The target was a C1q domain-containing protein from Mytilus, possibly one domain of it: MPATVLFFLFLSFTFGHARECYSTKFRCCCCDINKKDNVKEKFVAFTAITTNGGRLSYGPIIYDKVVTNVGKAYSAWTGIFHAPVPGVYSFTFSLMGLYSNHIYMFLYKNHVEVTRLYTGGGSRHEVSSNTVYLALKKGDEVYTKGTAWKKLYAAEPYNLFSGVLIKKGNF

The starting design was an 80-residue helical minibinder: GLKEKMQILRRLIWLVRKTGNVEEIFELASEFLTEEDFEEALKRFKESLKNEDLSEVDRKDLEMLIKYVEVFIKMEKARK

The predicted pose of the binder on its target:
């Protein structure tokens, strides 16, 4: 009786629906197809905020209030995200500047500016944000910089830096 | 405050690492931080390095910060 059921499941597997996992509890033959060297998942995601309203310097902005840091790839010591694995990542960053004050914020990959934000000239504090997708290699650094000596409007948590690994791989 | 000074110092040290302009950036750092500030920063970074829960990324960043603060302290003392 059980051997007959296994035999029909095996035939059904080979006939035309080879990707089906009808042998679920017996042996996960479909799982072998899905478990080839691509099963290793890496969870990398961070969100960090700065409420530091002091003057910016020439280096990376340090978002010292860490909301999330899965994979521990973001360092609040330097404000730098360090890619732990090659892959495609998404990054979002936001800038809230003081009213009537022109300020830029730049997203860098290693030493190369990728994109920038700007606020200024308005009669109210303004917010700007961008999201980018970056193909990174292991050890690539992603961070933001702002116009030196300018200040963020940082009384509220408007200034954030976040990122997430979308897919591990060499792209 | 101290929090702001520490963030300025960290940003300037990163800039030294990336450019190699140690002397120029030390002069800039000295406009905002005293020798006491450098010594306090060094103390805090070394205490933080003792945290057994540090990630590899955090450990490497702290070690880099310590290295350059020690350089700045030496340069500040040499000016006296």
């Amino acid at each position: 009786m059980p051997a007959t059921v296994l035999f029909f499941l095996f035939l059904s597997f080979t006939f035309g629906h080879a990707r089906e996992c009808y042998s679920t509890k017996f042996r996960c033959c479909c799982c072998d197809i899905n478990k080839k060297d691509n099963v290793k998942e890496k969870f990398v995601a961070f969100t960090a905020i700065t409420t530091n309203g002091g003057r910016l310097s020439y280096g990376p902005i340090i978002y010292d209030k860490v909301v999330t840091n899965v994979g521990k790839a973001y360092s609040a010591w330097t404000g730098i995200f360090h890619a732990p694995v090659p892959g495609v990542y998404s990054f979002t960053f936001s800038l809230m500047g003081l009213y009537s004050n022109h300020i830029y914020m730049f997203l860098y990959k290693n030493h190369v500016e990728v994109t920038r934000l700007y606020t200024g000239g308005g009669s109210r504090h303004e917010v700007s944000s961008n999201t980018v997708y970056l193909a990174l290699k292991k050890g690539d650094e992603v961070y933001t910089k702002g116009t030196a000596w300018k200040k963020l409007y940082a009384a509220e948590p408007y200034n954030l830096f976040s990122g997430v690994l979308i897919k591990k791989g060499n792209f | 405050g101290l929090k702001e000074k520490m963030q300025i110092l960290r940003r300037l040290i990163w800039l030294v690492r990336k450019t190699g302009n140690v002397e120029e950036i030390f002069e800039l750092a000295s406009e905002f931080l005293t020798e006491e500030d450098f010594e306090e920063a060094l103390k805090r970074f070394k205490e933080s390095l003792k945290n057994e829960d540090l990630s590899e990324v955090d450990r490497k960043d702290l070690e880099m910060l310590i290295k350059y603060v020690e350089v700045f302290i030496k340069m500040e003392k040499a000016r006296k």

The site lay mostly on target loops. Binder helix 1 ran along target S57 to D64 and reached H111, E141 and Y143, while helices 3 and 4 gathered around target W77 and nearby S75, T78 and H82. All structures and outcomes here were computed, not measured. Each candidate was made from, and compared with, the best design so far, called the reference.

## Candidate 1: K3I, E4I, D58S

In helix 1, K3 formed a salt bridge with target D64, and E4 had no steady contact. In helix 4, D58 hydrogen-bonded to target S75 and lay against W77.

For this binder, the three substitutions were predicted to hinder binding. The candidate could not be placed confidently on the target. Losing two polar anchors was a plausible cause, though neither was tested alone.

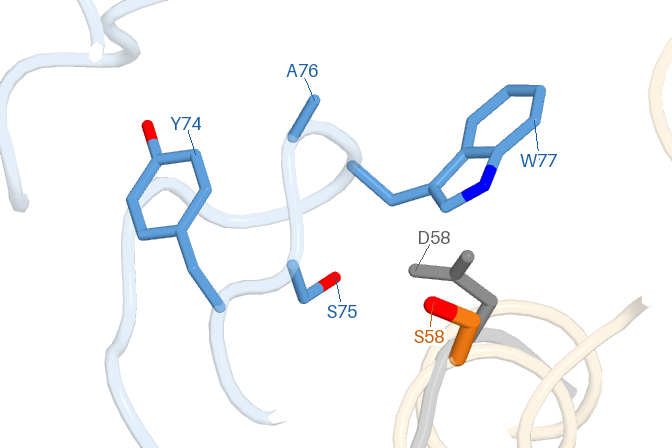
D58S is shown with the old side chain in gray, the new one in orange, and target Y74, S75, A76 and W77 in blue. The close-ups each come from a single predicted structure, whose polar contacts are dashed; the description keeps to bonds found in a majority of the models.

## Candidate 2: F32G, L62Y

Binder F32 in helix 2 grazed target W149, and L62 in helix 4 rested on target W77.

The computed binding call for the pair was a loss, and no reliable pose emerged. Glycine may have weakened helix 2, or tyrosine may have fitted poorly beside the tryptophan.

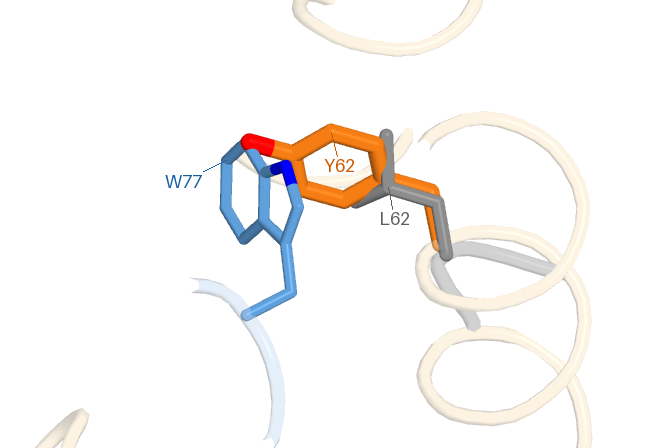
L62Y is shown beside target W77, with the candidate laid onto the reference's pose.

## Candidate 3: R17K, L62F

Binder R17 in helix 1 formed a salt bridge with target E141, while L62 met target W77.

In the predictions, these substitutions appeared to compromise binding, so the starting design remained the reference. The new contacts were uncertain. Charge and hydrophobicity were preserved, which suggested a problem of shape: lysine's shorter reach or phenylalanine's bulk.

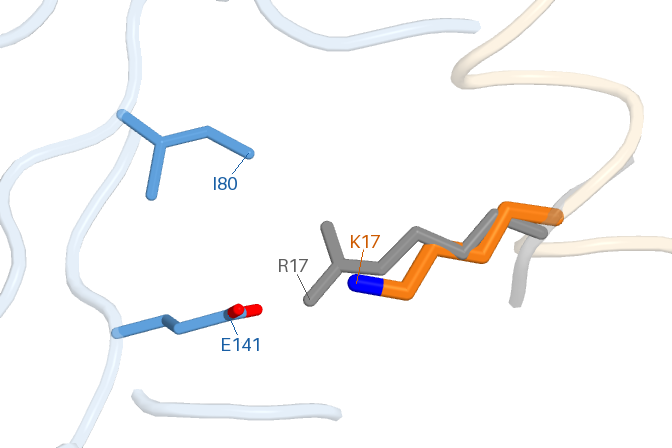
R17K is shown with target I80 and E141.

## Candidate 4: I8F, K18I

Both positions lay in helix 1, where I8 had no lasting contact and K18 leaned on target H111.

For this binder, the pair was predicted to help binding, and it became the reference. F8 reached target S57 and W149, I18 stayed against target H111, and binder R11 gained a hydrogen bond to the backbone of target R55. The aromatic ring probably spanned a gap that isoleucine could not, although the two effects were not separated.

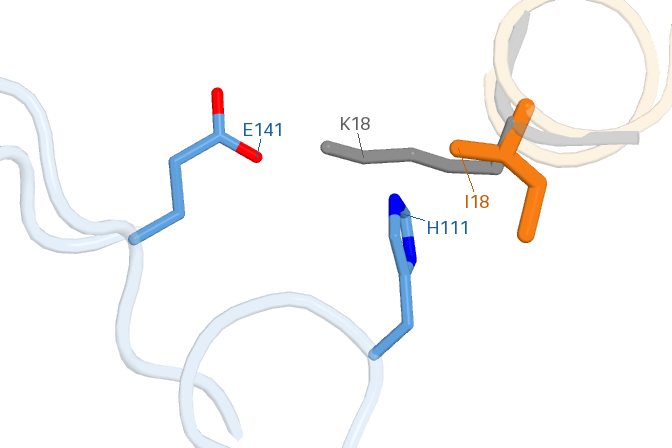
K18I is shown with target H111 and E141.

## Candidate 5: L65F

Binder L65 in helix 4 was one of the hydrophobic side chains surrounding target W77.

The predicted binding call for L65F was a large loss, and the reference stood. With no dependable pose, contacts could not explain the result. The larger ring may have been hard to accommodate among this reference's side chains.

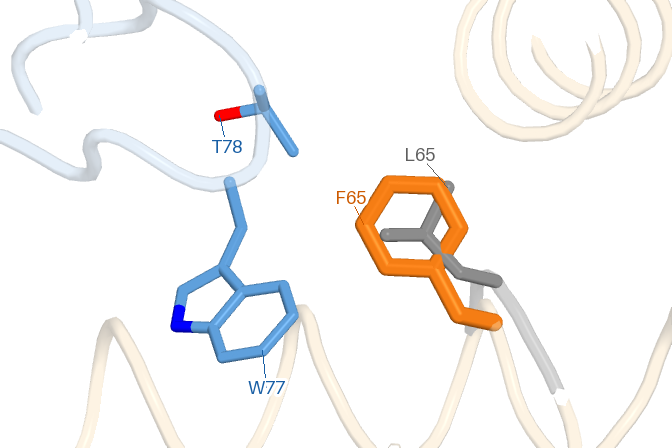
L65F is shown with target W77 and T78.

## Candidate 6: E4K, L15R, R17M

Along helix 1, E4 brushed target N52, G53 and G54, L15 lay against target Y58, and R17 paired with target E141.

As modelled, the set appeared to compromise binding severely and was dropped. Its placement was unresolved. Methionine could not keep the salt bridge, and arginine put a charge at a hydrophobic contact, so either might have contributed.

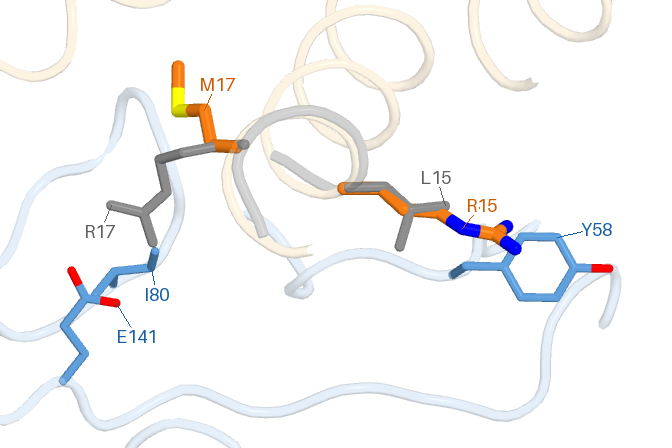
R17M and L15R are shown with target Y58, I80 and E141, with the candidate laid onto the reference's pose.

## Candidate 7: D53Q, V57N, L62R

Binder loop residue D53 lightly touched target K72. In helix 4, V57 met target S75 and H82, and L62 met target W77.

For this binder, the trio was expected to hinder binding greatly and was discarded. No trustworthy pose was found. Making two hydrophobic contacts polar probably disrupted the packing of helix 4.

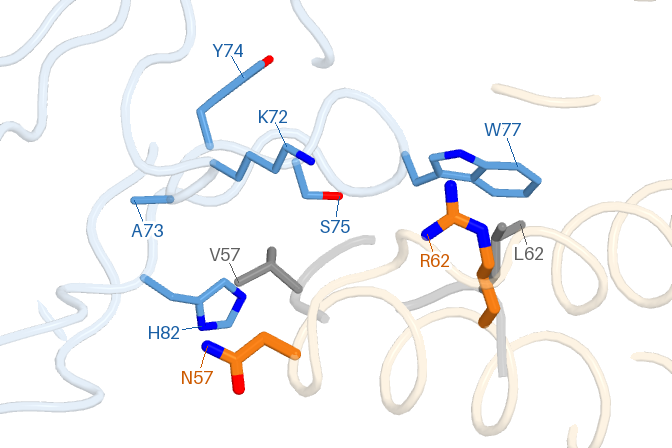
V57N and L62R are shown with target residues including K72, S75, W77 and H82.

## Candidate 8: R10V, I18S, V57Y

In helix 1, R10 lay across target I62 and W77, and I18 touched target H111. Binder V57 sat against target S75 and H82.

The computed binding call was essentially no change, so the reference was kept. V10 contacted target I62 and T78, Y57 met target H82 and P84, and S18 only skimmed target H111. Binder S55 gained a hydrogen bond to the backbone of target K72, while binder Q7, R11 and L65 lost contacts. Gains and losses may have cancelled.

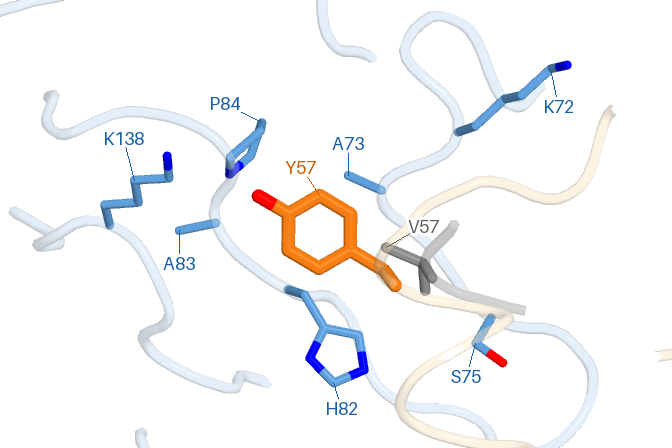
V57Y is shown with target residues including K72, S75, H82 and P84.

## Candidate 9: L28I, S48A, V57I

Binder L28 in helix 2 had no steady contact, S48 in helix 3 bordered target W77, and V57 touched target S75 and H82.

In the predictions, the set appeared to boost binding, and all three were carried forward. I28 still lacked a partner, A48 stayed on target W77, and I57 met target A73 and H82. Binder R10 gained a hydrogen bond to the backbone of target W77 and binder W14 reached target I80, although binder D61 lost its bond to target H82. More hydrophobic packing at positions 48 and 57 was a plausible explanation.

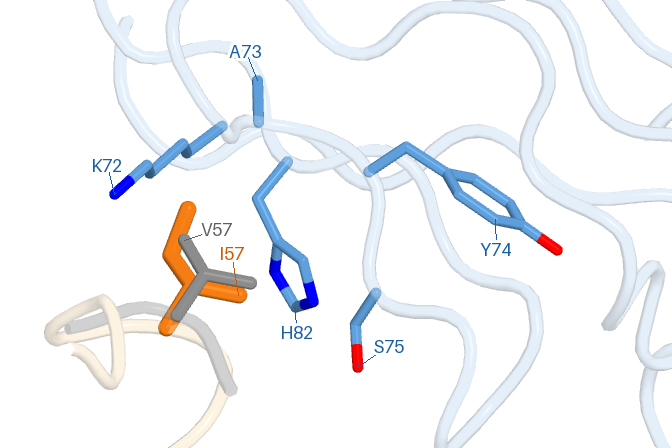
V57I is shown with target K72, A73, Y74, S75 and H82.

## Candidate 10: F8V

Binder F8 in helix 1 rested against target S57 and W149.

For this binder, F8V was predicted to hinder binding, so F8 stayed. Valine made no steady contact, and binder R10, R11 and L65 lost interactions, though D61 regained its bond to target H82. Like the original isoleucine, valine seemed too short, supporting a role for the ring.

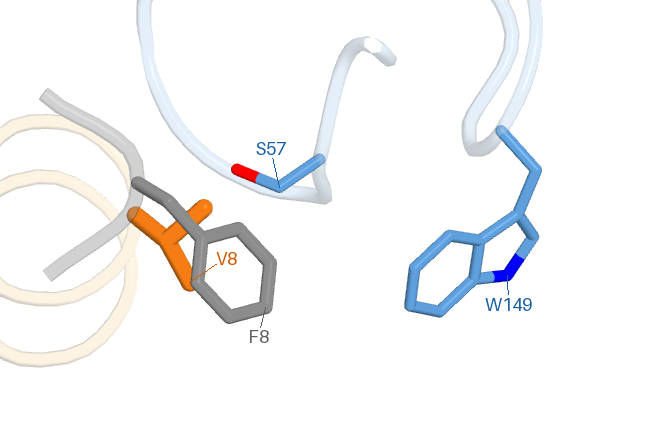
F8V is shown with target S57 and W149.

## Candidate 11: K3N, W14Y

In helix 1, K3 paired with target D64, and W14 covered target G59, P60, I80 and Y143.

The predicted binding call for the pair was a loss, and neither was kept. N3 scarcely reached target D64, while Y14 left target G59 but hydrogen-bonded to E141. Binder R11 lost its bond to target S57, and binder D61 regained one to target H82. The new bonds apparently did not repay the lost salt bridge and broader ring.

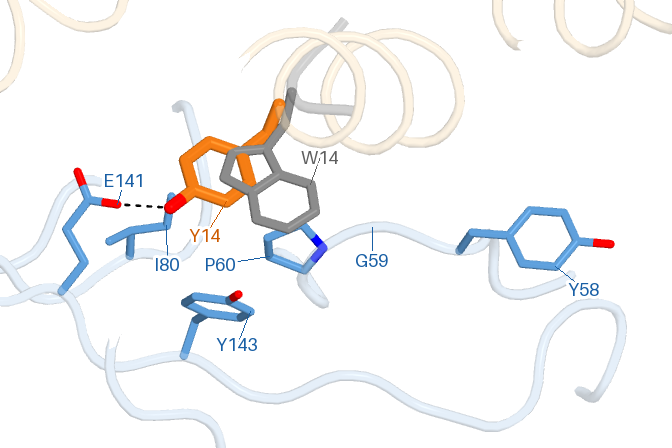
W14Y is shown with target residues including G59, P60, E141 and Y143.

## Candidate 12: R10N, S55T

Binder R10 lay on target I62 and W77 and hydrogen-bonded to the latter's backbone. Binder loop residue S55 touched target K72.

As modelled, the pair appeared to compromise binding heavily and was rejected. Its pose was uncertain. Since valine had been tolerated at position 10 alongside other changes, asparagine may have offered too little nonpolar surface, though S55T could also have been responsible.

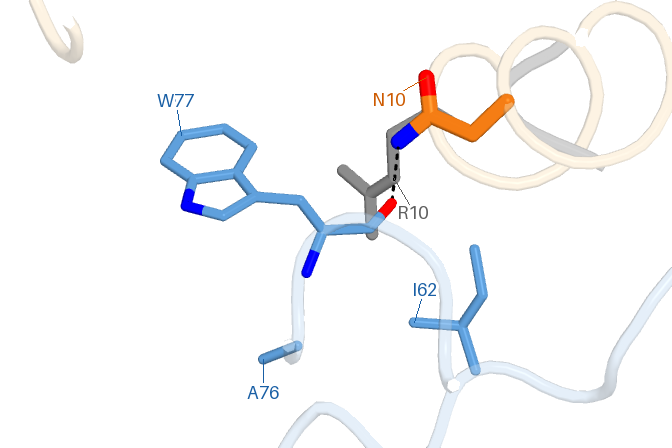
R10N is shown with target I62, A76 and W77.

## Candidate 13: E39K, L65F, M75L

Neither E39 in helix 3 nor M75 in helix 4 steadily contacted the target. Binder L65 adjoined target W77.

For this binder, the combination was predicted to help binding, and it became the reference. F65 met target W77 and T78, while K39 and L75 stayed out of steady contact. L65F alone had fared very poorly in candidate 5, so its effect seemed to depend on context. Either its companions or the substitutions from candidate 9 may have accommodated the ring, but the contacts did not reveal which.

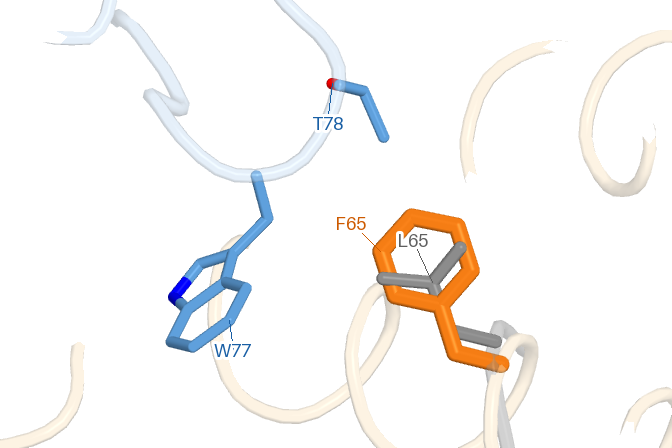
L65F is shown beside target W77 and T78.

## Candidate 14: E4D, R11D

In helix 1, E4 skimmed target N52 to G54. Binder R11 lay against target S57, G59 and I62 and hydrogen-bonded to the backbone of target P60.

The computed binding call was a large loss, leaving the reference unchanged. No convincing pose remained. R11D was the likelier cause, since aspartate lacks arginine's reach and hydrogen-bond donors, but it was not isolated.

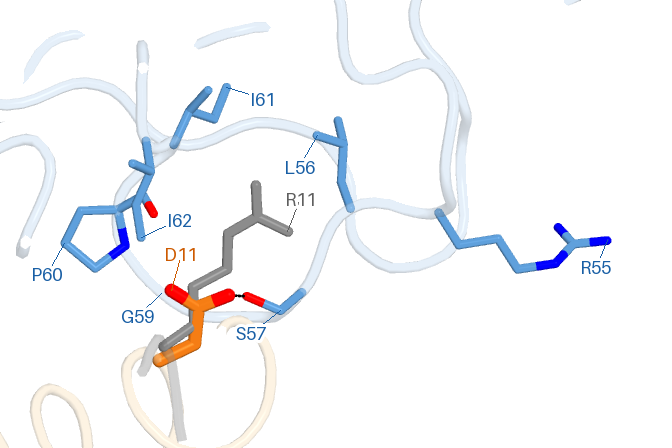
R11D is shown with target residues including S57, G59, P60 and I62.

## Candidate 15: I18E

Binder I18 in helix 1 rested against target H111.

In the predictions, I18E appeared to boost binding and was kept. Glutamate hydrogen-bonded to target H111, suggesting that an acceptor suited this histidine better than nonpolar contact alone.

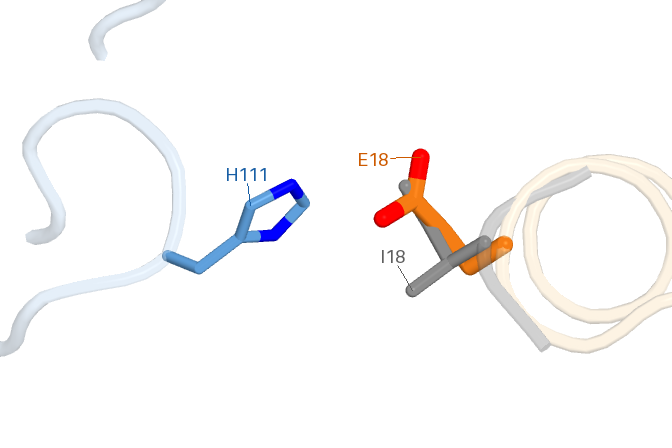
I18E is shown with target H111.

## The resulting design

Candidate 15 was the best overall: GLKEKMQFLRRLIWLVRETGNVEEIFEIASEFLTEEDFKEALKRFKEALKNEDLSEIDRKDLEMFIKYVEVFIKLEKARK

It carried I8F, K18E, L28I, E39K, S48A, V57I, L65F and M75L. Its interface was confidently modelled, and its predicted binding was far better than the starting design's.

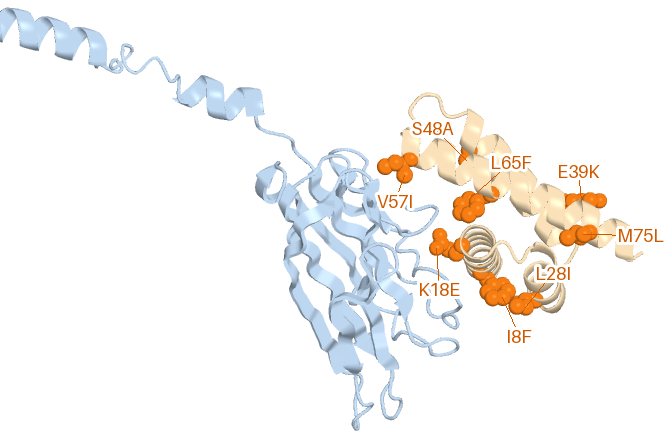
The final complex is shown with the target in pale blue, the binder in pale orange, and side chains that differ from the start as orange spheres.

## What the predictions favored

On binder helix 1, the predictions favored an aromatic ring at position 8 against target S57 and W149, and glutamate at 18 for target H111. Single substitutions supported both. Grouped substitutions argued less directly for keeping K3 and R17 for salt bridges to target D64 and E141, R11, W14 and L15 along target S57 to I62, and nonpolar surface at position 10.

Around target W77, they favored a hydrophobic cradle of binder F45, A48, L62 and, in a suitable context, F65. Beside it, binder I57 covered target A73 and H82, while binder D58 and D61 supplied hydrogen-bond acceptors for the target's S75 and T78 patch.

The changes to avoid, judged mostly from combinations, were removing the salt bridges, shortening binder residues 8, 11 or 14, putting charge at 15, and replacing L62 with an aromatic or charged side chain.